Designing a minibinder for a HicB-like antitoxin

The target is the HicB-like antitoxin of toxin-antitoxin system domain-containing protein, from Lactobacillales.

Target sequence: MLFYLAVFTQGERYITVTFPDIPSAITQGKTQEEALEMAQEVLGFALEDYEKYPKASDIVELQKQHPESTIAVIGIDMAAYNRRYHSKKAPNPFD

Starting binder: GRRPVTVDLLVAREDVPRVLAALAPEALEVTVRPRGRYRIVRVRMLAEDPRDLIRFLPRIHDRMGPDGPPLPMRNRDPFSPADQ

Predicted structure:
């Protein structure tokens, strides 16, 4: 189980989601609930590109650096994530 | 100045035509690859700095309208470490 911090920034129409430790990952939602759901989805999507997963920042340290930001811890099980997408791509010829 | 960057969007299969139409005004190149019920829509476009990518998503969503899908994005060509 991996955990990364997501920063939620309210724009005019959308809440933008970014990850300080995964700068390649960006998404948005129209509500906080949708943005939170998309944060987990984009975390898995971006982590697919890594041979070695980035080191996660400490939430206490990051919150001190961003005292006015909304920050949440987003968890992901990459083994479960990869199994879900692997099983949907092509039949295993040894089934 | 602006430079080419590549991003991937995770798009539900049924939403791809709408997303492609929204990308058309600014995409240099778009490819689509299957991923189960989803498609990975790869977009080559011009960007000046990382903030352009953050502004890109609201712009695309606005072109699709208020019921357009959310678009998880991953940057394939991250800016230099000094830009991060």
């Amino acid at each position: 189980m991996l955990f990364y911090l997501a920063v939620f920034t309210q724009g005019e129409r959308y809440i933008t989601v970014t990850f300080p430790d995964i700068p390649s990952a960006i998404t948005q939602g129209k509500t906080q609930e949708e943005a939170l759901e998309m944060a987990q989805e984009v975390l898995g999507f971006a982590l697919e590109d890594y041979e070695k997963y980035p080191k996660a920042s400490d939430i206490v340290e990051l919150q001190k650096q961003h005292p006015e930001s909304t920050i949440a811890v987003i968890g992901i099980d990459m083994a479960a994530y990869n199994r879900r997408y692997h099983s949907k791509k092509a039949p295993n010829p040894f089934d | 100045g602006r430079r080419p960057v590549t991003v991937d969007l995770l798009v539900a299969r049924e939403d791809v035509p709408r997303v492609l139409a929204a990308l058309a005004p600014e995409a240099l190149e778009v490819t689509v690859r299957p991923r189960g019920r989803y498609r990975i829509v790869r977009v080559r476009m011009l960007a000046e700095d990382p903030r352009d990518l953050i502004r890109f998503l609201p712009r695309i969503h606005d072109r699709m309208g208020p019921d357009g899908p959310p678009l998880p994005m991953r940057n394939r060509d991250p800016f230099s470490p000094a830009d991060q």

However plausible they look, all structures and binding effects here are computed, not measured.

What does Asp62Leu do in the binder's second helix?

Result: Predicted binding is reduced. Asp62 forms a salt bridge with the target's Arg13 and a hydrogen bond with its Tyr14. Leucine's side chain can make neither and finds no lasting contact, and the binder shifts, losing its Leu57 backbone hydrogen bond to the target's Gln28. The starting design stays.

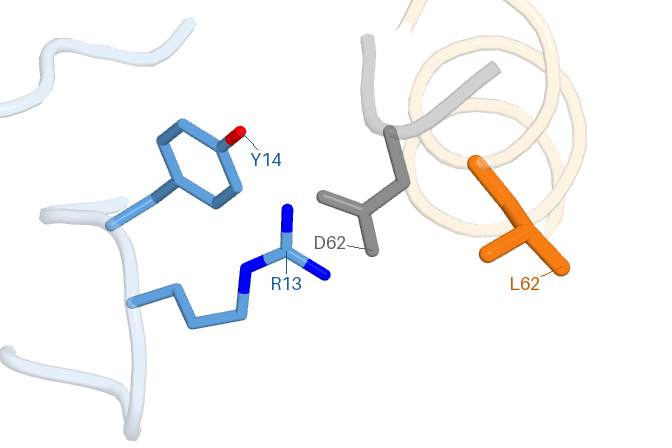
Asp62Leu near Arg13 and Tyr14, with the old side chain gray, the new one orange and target residues blue. Only one of the repeated predictions is pictured each time, with dashes for its possible hydrogen bonds; the description keeps to bonds found in a majority of the models.

How does Arg74Val fare in the binder's fourth strand?

Result: It is predicted to be harmless, but no better, and is not kept. Valine gives up arginine's salt bridges to the target's Glu48 and Asp49 while still touching Phe45 and Ala46. Those charge pairs seem dispensable if the nonpolar contact survives.

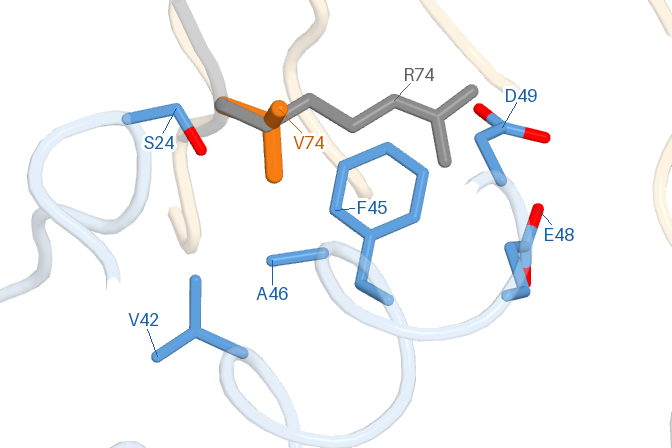
Arg74Val near the target's Phe45, Ala46, Glu48 and Asp49.

What about Pro66Asp + Arg74Tyr?

Result: The pair is strongly disfavored by the calculation and dropped. No reliable binding arrangement emerges. The binder's Pro66 normally makes a backbone hydrogen bond to the target's Lys30; loosening that loop or crowding position 74 with a ring could be responsible.

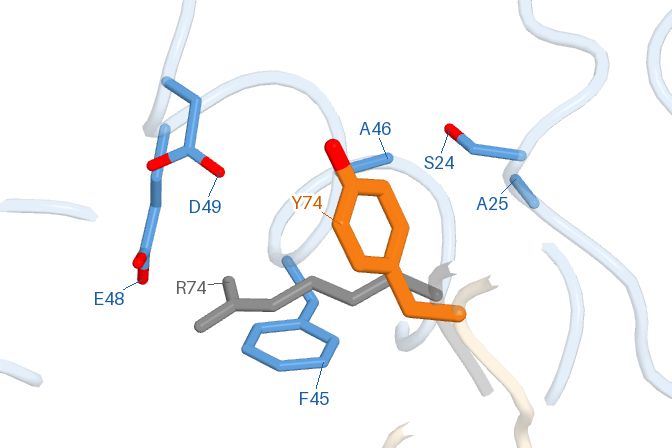
Arg74Tyr near the target's Phe45, Glu48 and Asp49.

How does the second helix take His61Tyr?

Result: The design is less likely to bind, by the model, so histidine stays. Tyrosine still leans on the target's Tyr14 and picks up Gln28, but loses histidine's hydrogen bond to Tyr14 and its contact with Lys30. A larger ring appears to be poor compensation.

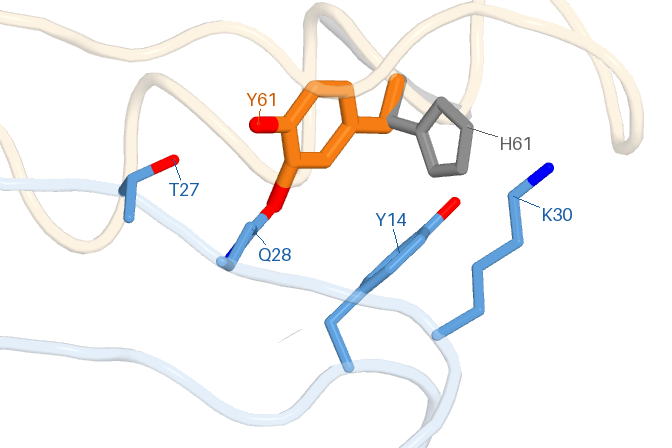
His61Tyr near the target's Tyr14, Gln28 and Lys30.

What happens with Asp62Glu + Asn75Asp?

Result: Predicted binding is sharply reduced, and both are discarded. One substitution lengthens the acid facing the target's Arg13, and the other adds charge where the binder's fourth strand pairs with the target's Ser24. The model cannot place this binder with confidence, leaving the cause open.

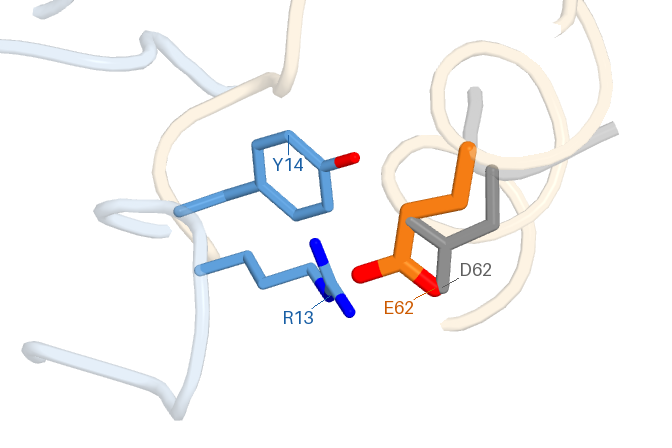
Asp62Glu near the target's Arg13 and Tyr14, with the variant laid onto the earlier design's pose.

And Leu9Ile + Leu57Tyr?

Result: This is computed to be highly unfavorable and is set aside, again without a trustworthy complex. The binder's Leu9 only grazes the target's Phe45, whereas Leu57 lies against Ile26, Thr27 and Gln28. Crowding by tyrosine is the likelier cause, though it is not tested alone.

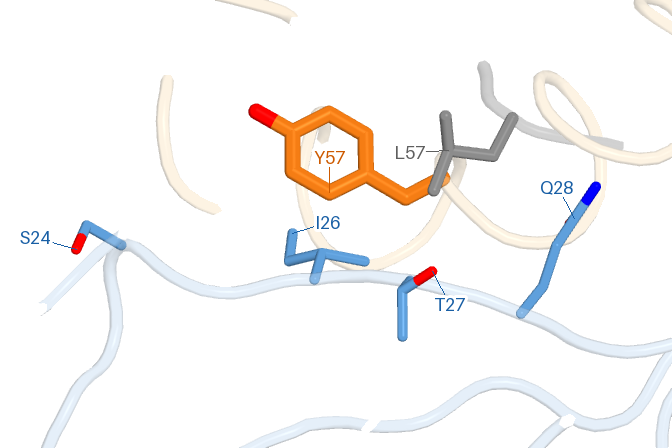
Leu57Tyr near the target's Ile26, Thr27 and Gln28, with the variant laid onto the earlier design's pose.

What comes of Ile54Leu + Met73Lys?

Result: The pair is predicted to be very harmful and is not kept; how it would dock is uncertain. The binder's Ile54 rests on the target's Thr16, while Met73 covers Ile26 and pairs with its backbone. Putting lysine's charge against that hydrophobic residue may be costly, but the reshaping at position 54 could matter too.

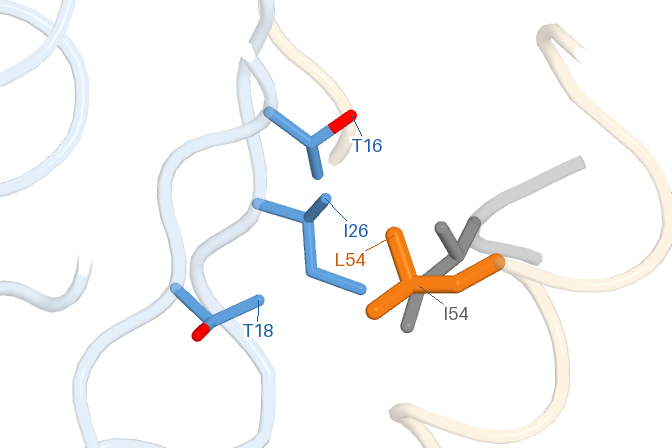
Ile54Leu near the target's Thr16, Thr18 and Ile26.

How does His61Arg compare?

Result: Predicted binding is improved, and this becomes the best design so far. Arginine gives up the hydrogen bond to the target's Tyr14 but still touches Tyr14 and Lys30, adds Gln28, and reaches Glu34 to form a salt bridge. That bridge plausibly outweighs the like charge of nearby Lys30. The binder's Leu57 loses its hydrogen bond to Gln28, as it does with His61Tyr, so that loss alone does not decide the outcome.

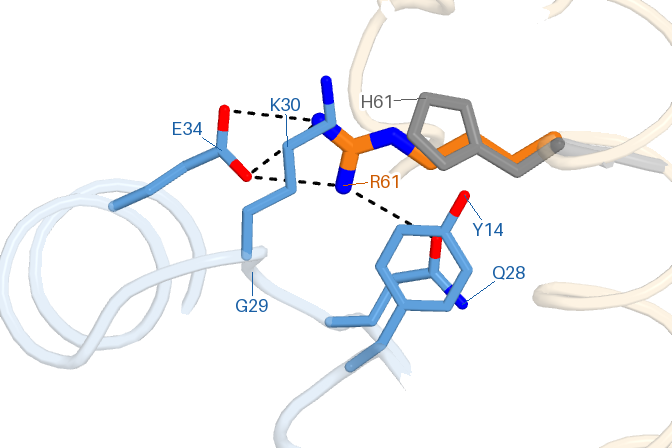
His61Arg near the target's Tyr14, Gln28, Lys30 and Glu34.

What does Arg35Leu do in the binder's second strand?

Result: Predicted binding is essentially unchanged, and arginine stays. Leucine loses a salt bridge to the target's Glu48 and a hydrogen bond to Tyr81, keeps touching Tyr85, and gains Phe45 and His86. Polar and nonpolar contacts seem to trade about evenly here.

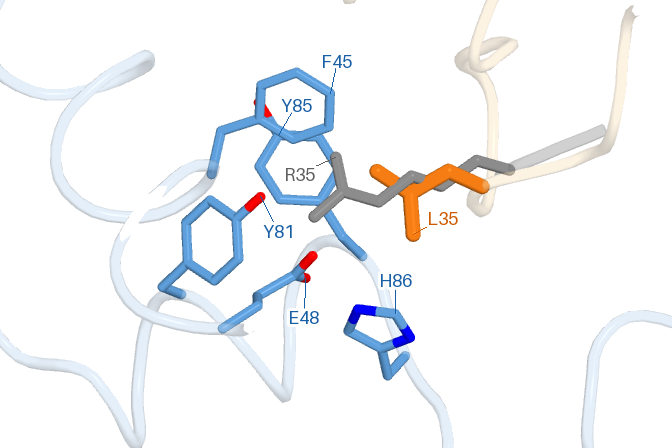
Arg35Leu near the target's Phe45, Glu48, Tyr81, Tyr85 and His86.

What is the effect of Glu48Arg in one of the binder's own loops?

Result: It is computed to be roughly neutral and is left behind. Neither side chain holds a contact with the target, which probably explains why reversing the charge matters so little.

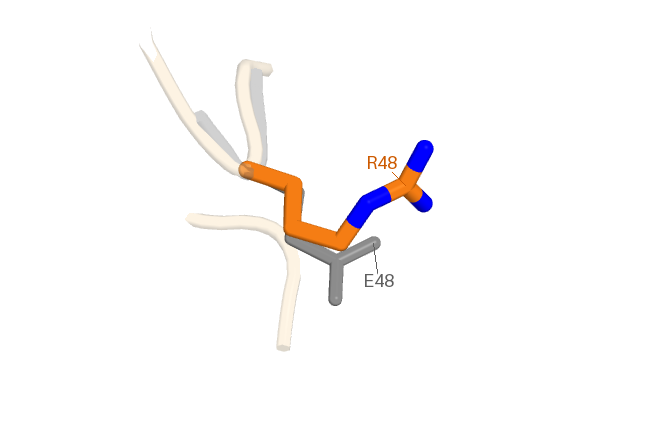
The binder's Glu48Arg, with no target residue close enough to draw.

How does Pro58Ala + Asn75Leu fare?

Result: The pair is favored by the calculation and joins the best design so far. In the second helix, Ala58 keeps proline's contact with the target's Tyr14, and backbone hydrogen bonds to Gln28 appear from the binder's Ala58 and Ile54. Leu75 preserves the strand pairing with the target's Ser24. Removing proline frees a backbone NH and may relax the helix, but neither substitution can be credited separately.

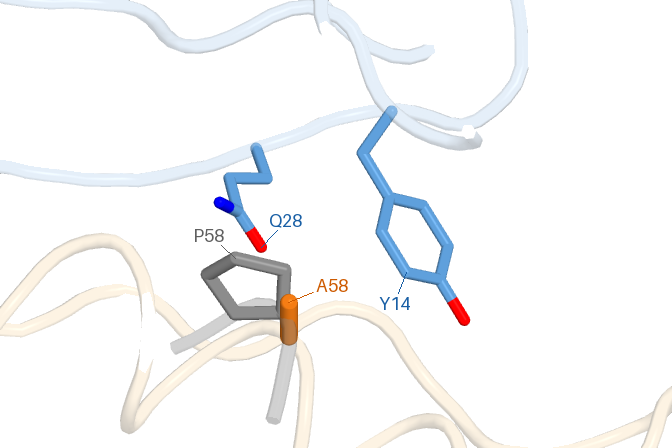
Pro58Ala near the target's Tyr14 and Gln28.

What about Leu9Gly + Pro70Ala?

Result: These are disfavored by the calculation and dropped. Gly9 remains marginal to the target's Phe45, and Ala70 touches Glu34 and Met38 as proline does, so the contacts offer no explanation. A floppier first strand or loop in the binder is one possibility.

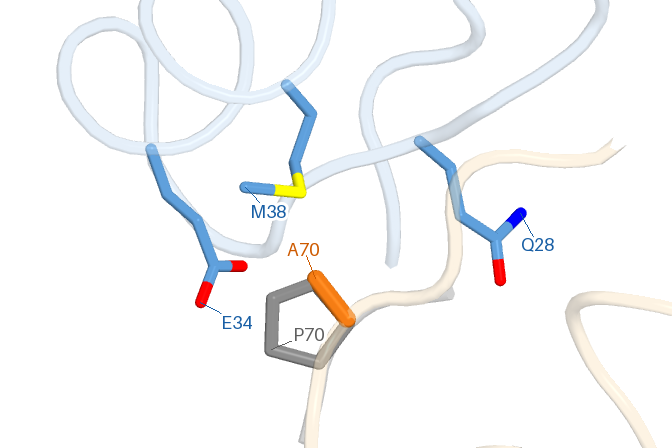
Pro70Ala near the target's Gln28, Glu34 and Met38.

What happens with Asp8Tyr + Asp62Trp?

Result: The design is about as likely to bind, by the model, and neither is carried forward. In the first strand, Tyr8 keeps the target's Phe45 and adds Phe94. Trp62 loses the salt bridge but lies against the target's Arg13 and makes a backbone hydrogen bond to Tyr14. Unlike leucine, tryptophan stays engaged, although a gain at position 8 could be masking a cost.

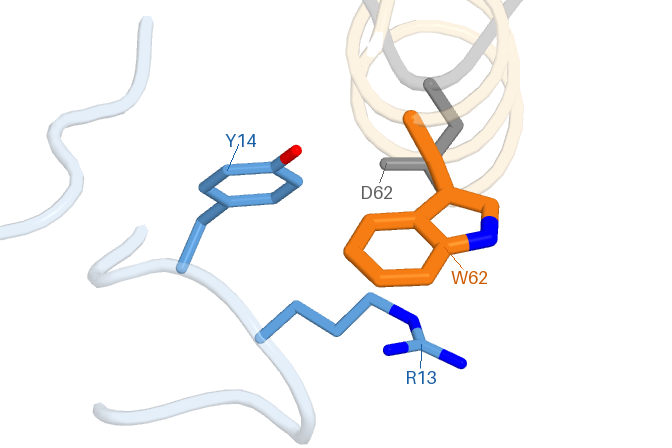
Asp62Trp near the target's Arg13 and Tyr14.

How does Arg61Tyr + Met73Leu compare?

Result: Predicted binding is reduced, and the pair is not kept. Leu73 reproduces methionine's contacts with the target's Ile26. Tyr61 gains a hydrogen bond to the target's Gln28 backbone but loses Lys30 and the Glu34 salt bridge. Given the earlier tyrosine trial, position 61 is the likelier source of the decline.

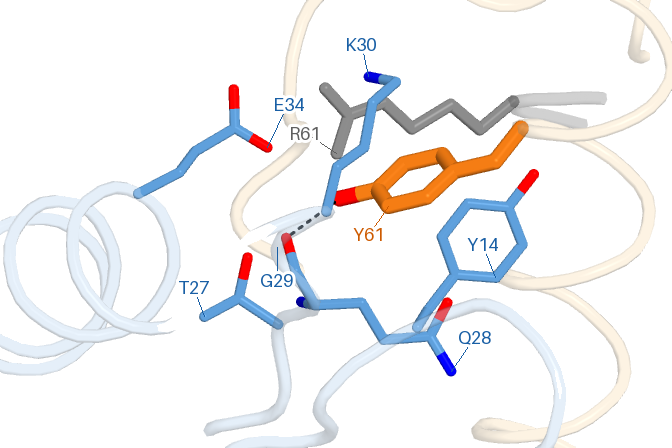
Arg61Tyr near the target's Tyr14, Gln28, Lys30 and Glu34.

And Arg61Ile + Asp62Glu?

Result: The combination is computed to be strongly unfavorable and is discarded. Ile61 touches the target's Tyr14 and Gln28 but cannot bridge to Glu34. Glu62 keeps the Arg13 salt bridge yet loses Tyr14. The helix's backbone hydrogen bonds to Gln28 also vanish, suggesting that together the substitutions unseat it.

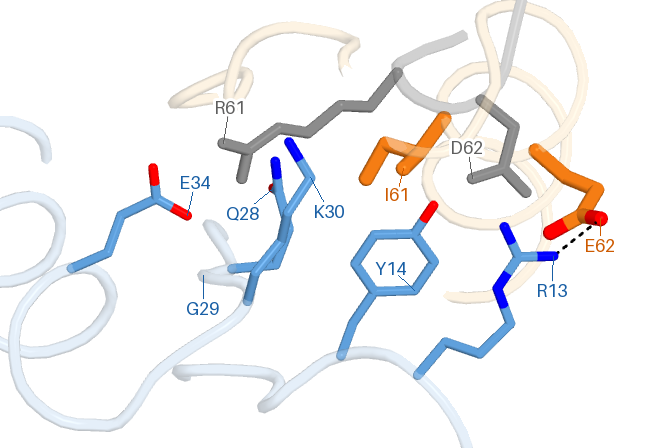
Arg61Ile + Asp62Glu near the target's Arg13, Tyr14, Gln28 and Glu34.

What comes of Arg61Asp + Arg74Ile?

Result: This design is far less likely to bind, by the model, so both arginines stay. Asp61 bonds with the target's Tyr14 and Lys30, but the Glu34 bridge and the helix's hydrogen bonds to Gln28 are lost. Ile74 trades its salt bridges for purely nonpolar contact with the target's Ala25, Phe45 and Ala46. Since valine is tolerated there, suspicion falls mainly on Asp61.

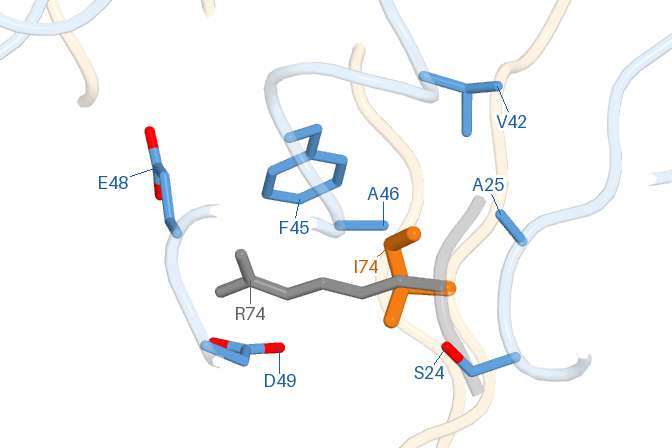
Arg74Ile near the target's Ala25, Phe45, Ala46, Glu48 and Asp49.

What does Leu57His do?

Result: It is predicted to be very harmful, and leucine stays. Histidine still touches the target's Thr27 and Gln28 but loses Ile26, and the binder's Ile54 and Asp62 lose contacts with Gln28 and Tyr14, respectively. A polar ring seems a poor substitute for leucine against hydrophobic Ile26.

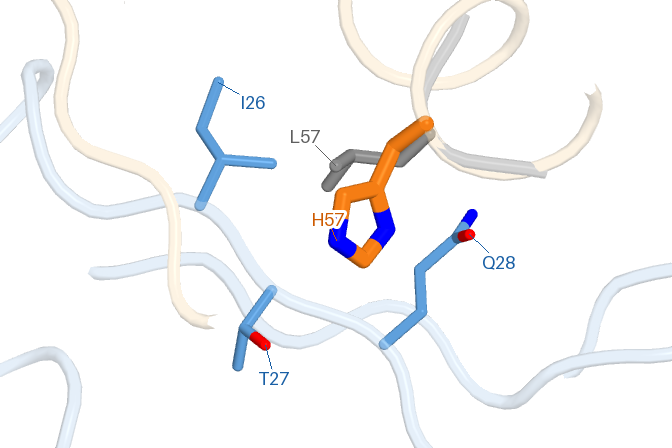
Leu57His near the target's Ile26, Thr27 and Gln28.

How does Ile60Thr + Met73Leu fare?

Result: Predicted binding is improved, and both are kept. Position 60, in the second helix, has no lasting target contact with either side chain, and Leu73 holds the target's Ile26 as methionine does. Elsewhere the binder's Leu10 regains the target's Glu41 while contacts with Thr27 fade. These shifts do not clearly explain the gain, and neither substitution is tested alone.

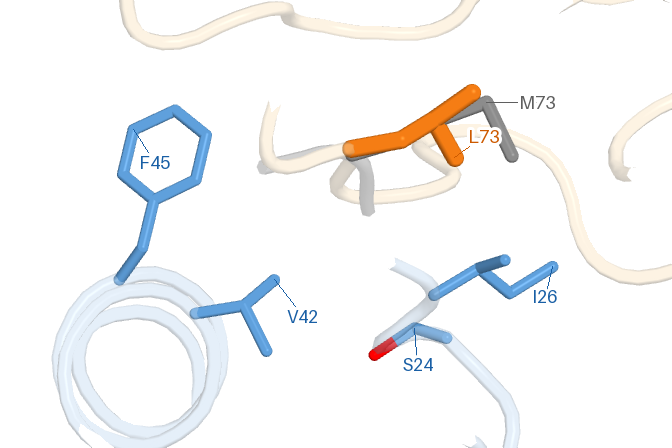
Met73Leu near the target's Ser24, Ile26, Val42 and Phe45.

The best design overall carries Pro58Ala + Ile60Thr + His61Arg + Met73Leu + Asn75Leu. It has a confidently modelled interface, and its predicted binding is greatly improved over the start.

Final binder: GRRPVTVDLLVAREDVPRVLAALAPEALEVTVRPRGRYRIVRVRMLAEDPRDLIRFLARTRDRMGPDGPPLPLRLRDPFSPADQ

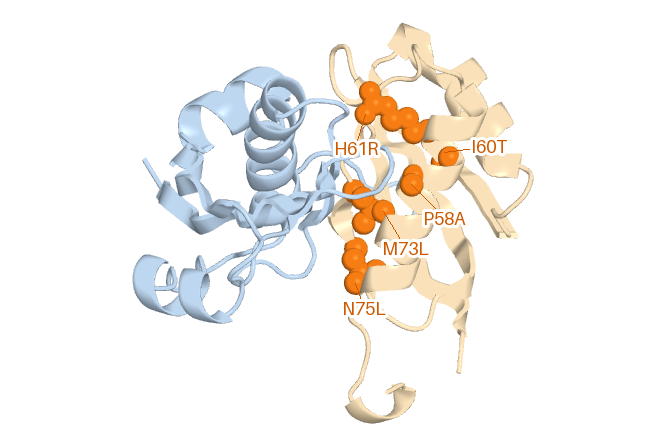
The final complex, with the target pale blue, the binder pale orange and side chains that differ from the start as orange spheres.

So what does this target want from a binder? The predictions favor a strand that pairs with the target's Ser24 and Ile26 through binder positions 75 and 73. Leucine suits both, while the designs with a charge at either fare badly, always alongside another substitution. They also favor covering the target's Ile26 with leucine at binder position 57, avoiding histidine and probably tyrosine.

Along the same helix, the calculation prefers arginine at 61, long and positive enough to reach the target's Glu34, over histidine or tyrosine; designs with isoleucine or aspartate there also do poorly. Aspartate at 62 suits the target's Arg13 and Tyr14. Leucine there is disfavored, glutamate is suspect, and tryptophan may be tolerated. Alanine at 58 and threonine at 60 belong to favored pairs.

Around the target's Phe45, binder positions 8, 10, 40 and 74 supply side-chain contact, and the salt bridges from 35 and 74 can each give way to leucine or valine, respectively, at little predicted cost. The binder's Pro66, Pro70 and Pro72 meet the target's Lys30, Glu34, Met38 and Val42, and nothing in these predictions favors replacing them.